Designing a minibinder for an archaeal pyridoxamine 5'-phosphate oxidase domain protein

The target is an archaeal protein containing a pyridoxamine 5'-phosphate oxidase N-terminal domain. The site considered here spans helices, strands and loops, and mixes aromatic, aliphatic and polar side chains.

Target sequence: MNEISNFIEKHNTLTLATEKNHDIFAAALFYVSIEKGTSLLFVSNSKSDHIENLKHNEKCAVTIQENNLDWENIKGVQLKGTIELASEKYWDEYLGKFQYISESETLTKAMKKVNLYKLKITWARFIDNSKGFGNKKEYNYS

Starting minibinder, 66 residues: NDADSDLEDIDPDTGITYVYNKDTGILRVYDADGELLEEVKIDKTGFRMLRQAFTPKEVLEIMERQ

Computed backbone of the complex, before any changes:
Amino acid sequence: MNEISNFIEKHNTLTLATEKNHDIFAAALFYVSIEKGTSLLFVSNSKSDHIENLKHNEKCAVTIQENNLDWENIKGVQLKGTIELASEKYWDEYLGKFQYISESETLTKAMKKVNLYKLKITWARFIDNSKGFGNKKEYNYS
Amino acid sequence: NDADSDLEDIDPDTGITYVYNKDTGILRVYDADGELLEEVKIDKTGFRMLRQAFTPKEVLEIMERQ
């Protein structure tokens, strides 16, 4: 648990996979880790493909990984979870992690045109080949 | 990361283009004829968030005065 949460907290970009009617879409998103690494926040245009999919199926899969690694040093997480519109109280937490947003009139205006979403993690697998080829650790969150 | 590489993107419908200078933090938006329309200072991560969420036309609309 701690190593998965530490990995998630050290990164800021995820790849999100969503599904609607057997059609799958993947997109890279910036995120903020909250609730001790058990949930993730991200902003998105409400008309994006992944948000449209989530309106029909809240389930998602996620990868977070380090780049430019030899196969022997591959490290990353695979997640499953559900996504919903985040309550308004989470905006302060999101903006606190990206303080440069409040210092930019352009970004402040941009944030008014997106919604904040909360991804609740339900399952995770940590992969760390540096501890032995194929080393994996799995956890169910609830 | 060591070079002064600009990040550029073009709106295919309008020809509106933006250029972001990573060293100065300045985002410049041009029309299809290459004329400068708007200019703002914005952090690199903030620019990438804009790029992810909006087209160049939408970024211009966000930057324009009321």

All structures and outcomes here are computed, by comparing predicted complexes, and none is measured.

Step 1. I42V/M49A/L50N/F54W, in and around the binder's first helix, is predicted to weaken binding. Neither this variant nor the start can be placed reliably on the target, so contacts cannot explain the result. The start remains the running best.

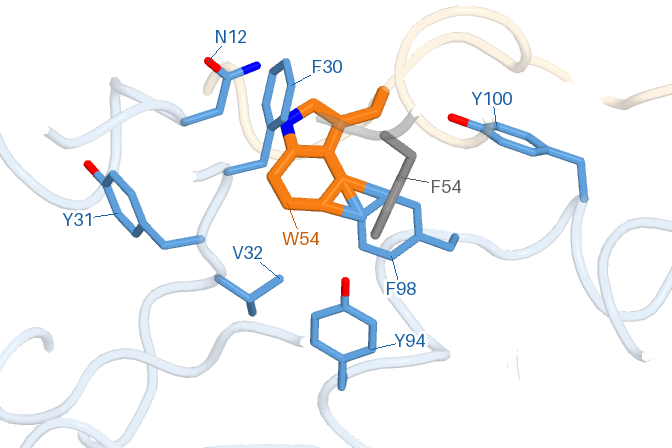
F54W near target F30, Y94, F98 and Y100, with the old binder overlaid on the new pose; the old side chain is gray, the new one orange and target residues blue. Here and below, any dashes link polar atoms that lie close in one sampled model; only those that persist from model to model count as bonds in the text.

Step 2. R48I/M49L/L50G/F54L alters the same helix and the following loop, and computed binding goes down. The pose is again uncertain. Glycine tends to destabilize helices, but no single change can be blamed, and all are dropped.

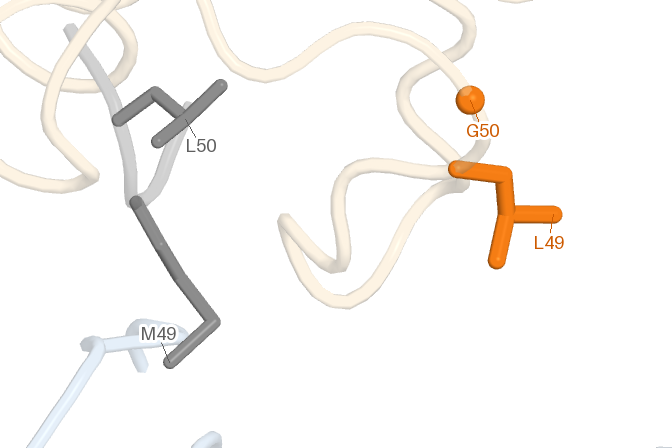
M49L and L50G, with the old binder overlaid on the new pose.

Step 3. I62Y, in the second helix, is predicted to impair binding. Without a dependable pose, the cost of the aromatic ring is unexplained. Isoleucine stays.

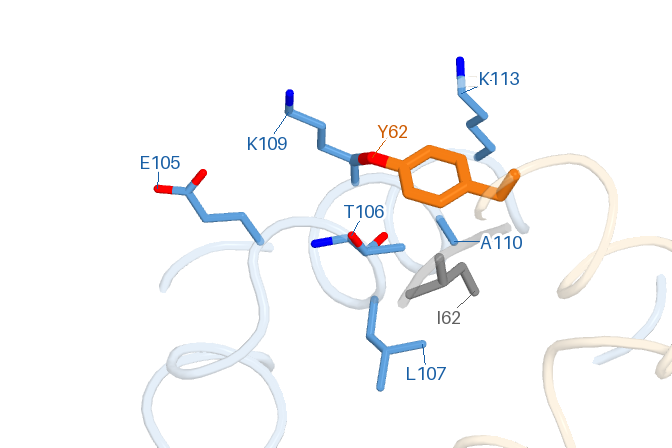
I62Y near target T106, K109, A110 and K113, with the binders overlaid.

Step 4. I62R puts a positive charge at the same position and leaves computed binding about level. The binder's placement remains unresolved, and the start is still the running best.

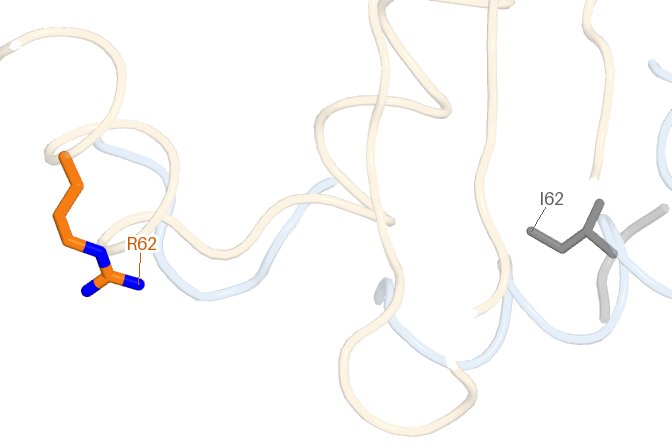
I62R, with the old binder overlaid on the new pose.

Step 5. T45D, in the first helix, is predicted to strengthen binding. The binder now takes a well-defined pose, with D45 against target Y100. Aspartate often stabilizes the beginning of a helix, so it may help by steadying this segment. T45D is carried forward.

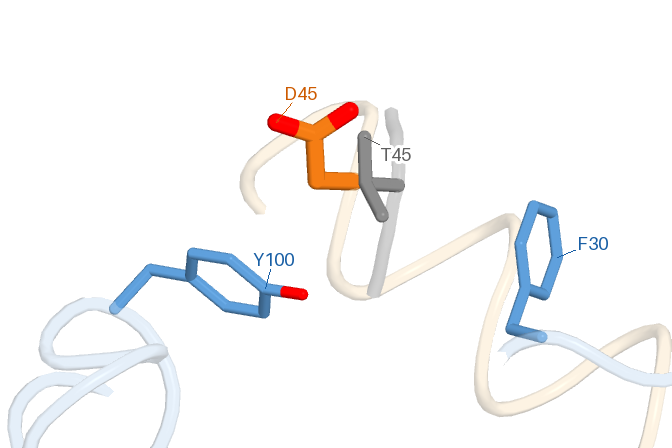
T45D beside target F30 and Y100.

Step 6. L50I, further along that helix, is predicted to weaken binding. Leucine rests on target L107, whereas the isoleucine variant has no reliable placement. Branching next to the backbone may suit the helix or its packing less well. Leucine is retained.

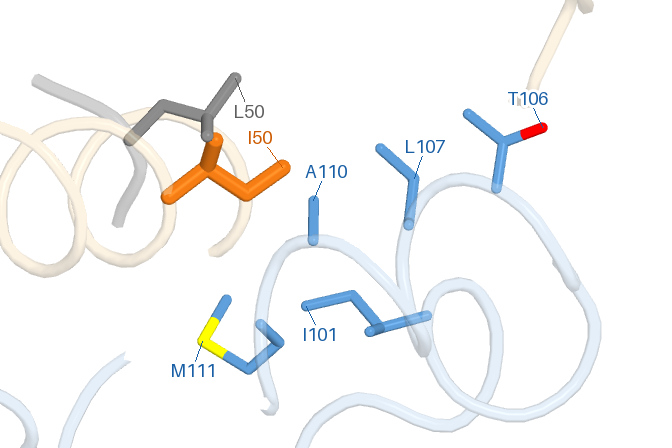
L50I near target I101, L107, A110 and M111.

Step 7. The variant D45L/R48Y/M49S/F54W, covering the first helix and the next loop, is predicted to bind more weakly. Binder M49 touches target F98, Y100, I101 and M111, but serine reaches only F98. Binder F54 meets target A110, K113 and V114, while tryptophan finds no lasting partner. Binder position 45 moves from target Y100 to N12, F30 and F98, and position 48 stays on F30. The pose shifts: binder I42 and L50 leave target L107, and binder I62 leaves target T106. New contacts, including salt bridges from binder D11 and D13 to target K113, apparently fail to compensate. The changes cannot be judged separately, and none is kept.

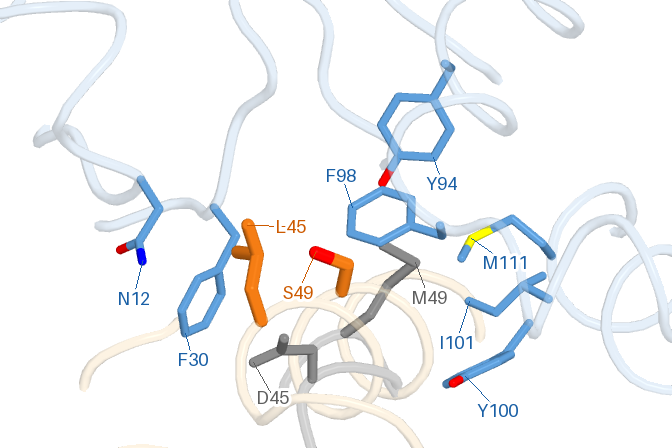
M49S and D45L among target N12, F30, F98 and Y100.

Step 8. D43V, in the loop before the first helix, is predicted to improve binding. Both side chains lie against target Y100, but nonpolar valine is plausibly a better neighbor for the ring than a carboxylate. The change joins the running best.

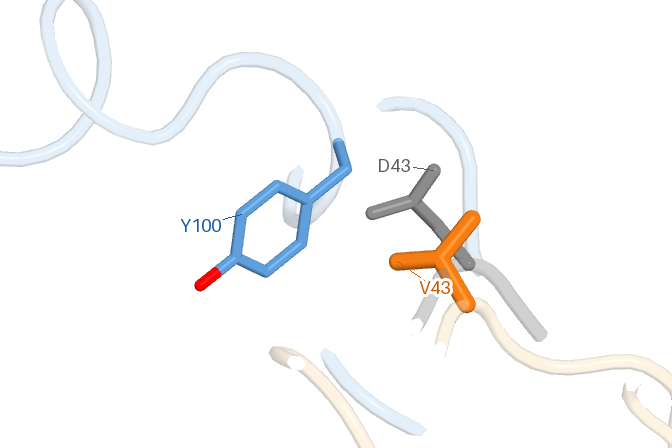
D43V beside target Y100.

Step 9. With R65E, in the C-terminal tail, computed binding goes up. Arginine has no consistent partner, whereas glutamate forms a salt bridge with target K113 and a backbone hydrogen bond to target K109. Binder M63 also gains a backbone hydrogen bond to that K109. Reversing the charge probably lets the tail settle beside these lysines. R65E is kept.

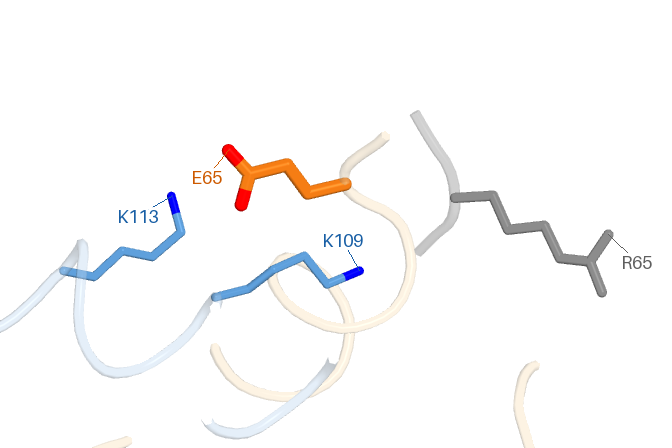
R65E with target K109 and K113, with the binders overlaid.

Step 10. F54Y, in the loop between the helices, is predicted to weaken binding greatly. Tyrosine still touches target A110 and V114 and adds a hydrogen bond to the A110 backbone, but loses target K113. Binder M49 parts from target M111, and binder I62 and M63 lose their backbone hydrogen bonds to target K109. Accommodating the hydroxyl seems to cost more than its hydrogen bond repays. Phenylalanine stays.

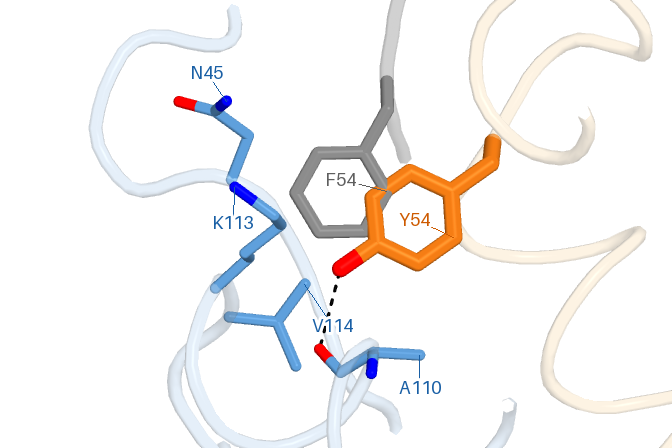
F54Y among target N45, A110, K113 and V114.

Step 11. With M49I, in the first helix, computed binding falls sharply. In the running best, methionine nestles among target F30, F98, Y100, I101 and M111; with isoleucine, the pose becomes uncertain. A shorter, branched side chain probably cannot thread into this hydrophobic pocket. The change is discarded.

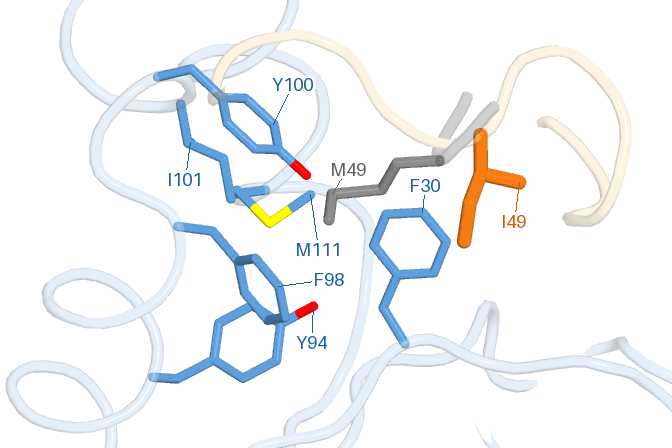
M49I overlaid on the earlier pose, near target F30, F98, Y100 and M111.

Step 12. M49Y places a ring at that position and is predicted to impair binding severely. Methionine's defined contacts again give way to an unreliable placement. Tyrosine has length but is broad and rigid, which suggests that the pocket also requires slenderness. Methionine remains.

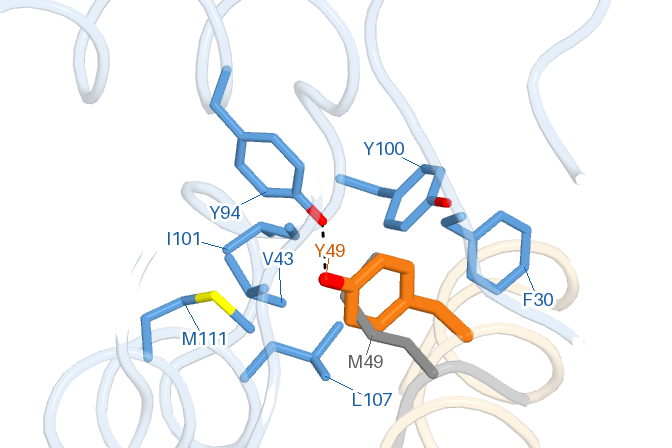
M49Y with target F30, Y94, Y100 and M111.

Step 13. A53L, at the end of the first helix, is predicted to strengthen binding. Alanine only grazes target N45 and V114. Leucine sits against target V43, S44 and V114 and makes a backbone hydrogen bond to N45. Filling this space appears to outweigh contacts lost between binder D45 and target F30, and between binder M49 and target M111. A53L is carried forward.

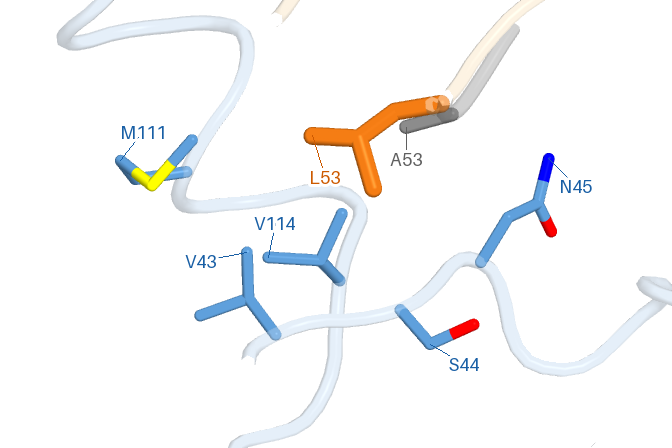
A53L among target V43, S44, N45 and V114.

Step 14. The L53Y variant is predicted to bind more weakly. Tyrosine keeps target V43 and S44, reaches L29 and hydrogen-bonds to the V43 backbone, while binder M49 regains target M111. However, the contact with target V114 and the bond to target N45 disappear. The ring may be too bulky to sit as leucine does, and it is not kept.

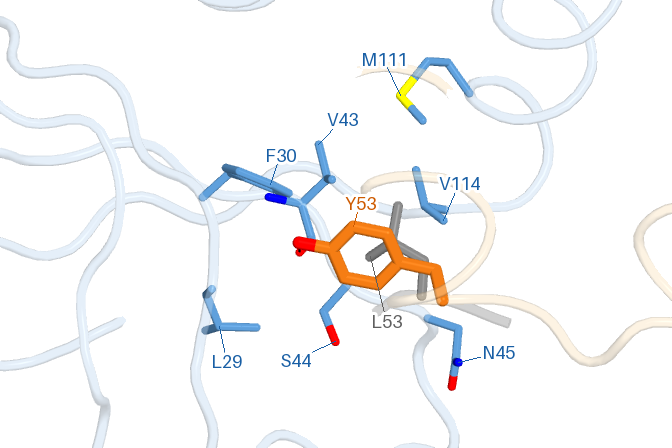
L53Y among target L29, V43, S44, N45 and V114.

Step 15. Y18L/G25R/D33K/L36F, in the binder's second and third strands and loop positions, is predicted to improve binding. None of these positions steadily contacts the target before or after, and binder L53 even loses target V114, so contacts do not explain the gain. An effect on the fold or overall charge is possible. The changes enter the running best together.

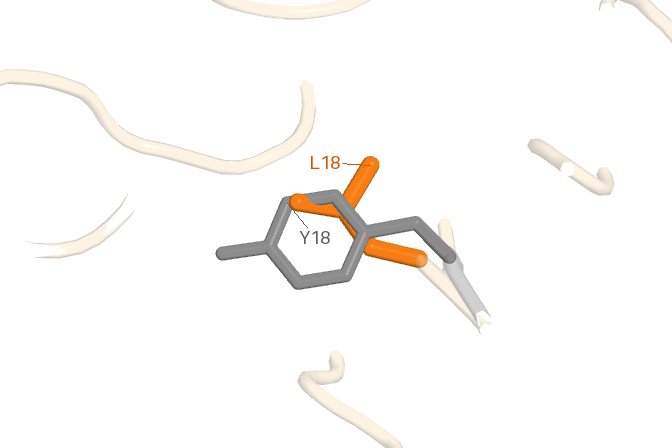
Y18L, with no target residue close enough to draw.

Step 16. L53Q, back in the first helix, leaves computed binding essentially unchanged. Glutamine keeps leucine's contact with target S44 and its backbone bond to N45, touches target V114, and hydrogen-bonds to the backbone of target V43 and N45. Binder M49 exchanges target Y100 for Y94 and M111. Polar bonds seem to substitute for some of leucine's packing, and the running best keeps leucine.

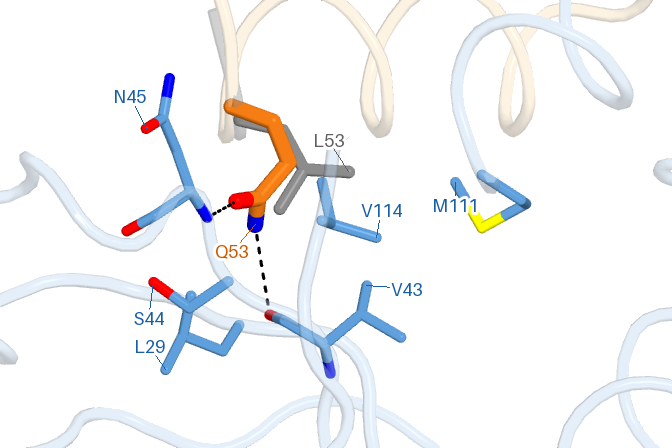
L53Q among target V43, S44, N45 and V114.

The best design overall comes from step 15. It carries Y18L/G25R/D33K/L36F/D43V/T45D/A53L/R65E and is predicted to bind far more tightly than the start, with a confidently modelled interface.

Final sequence: NDADSDLEDIDPDTGITLVYNKDTRILRVYDAKGEFLEEVKIVKDGFRMLRQLFTPKEVLEIMEEQ

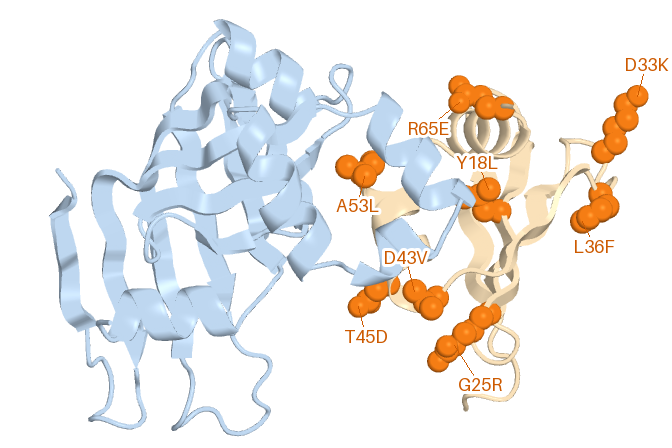
The final complex, with the target pale blue, the binder pale orange and side chains that differ from the start as orange spheres.

The predictions favor a binder whose first helix covers the target's hydrophobic patch. At its center, slender, flexible M49 fits among target F30, F98, Y100 and I101. Around it, binder V43 and D45 meet target Y100, binder I42 and L50 cover target L107, and binder R48 and Q52 lie on target F30. Position 53 does best with a medium-sized side chain, leucine or glutamine, beside target V43, S44 and N45.

Beyond that helix, the predictions favor phenylalanine at 54, against target A110, K113 and V114, and glutamate at 65, paired with target K113. Binder E58 likewise pairs with target K47, although no step tests it, and backbone hydrogen bonds link binder I62, M63 and E65 to target K109. The changes most clearly to avoid are isoleucine or tyrosine at 49 and tyrosine at 54, with smaller predicted penalties for isoleucine at 50 and tyrosine at 53.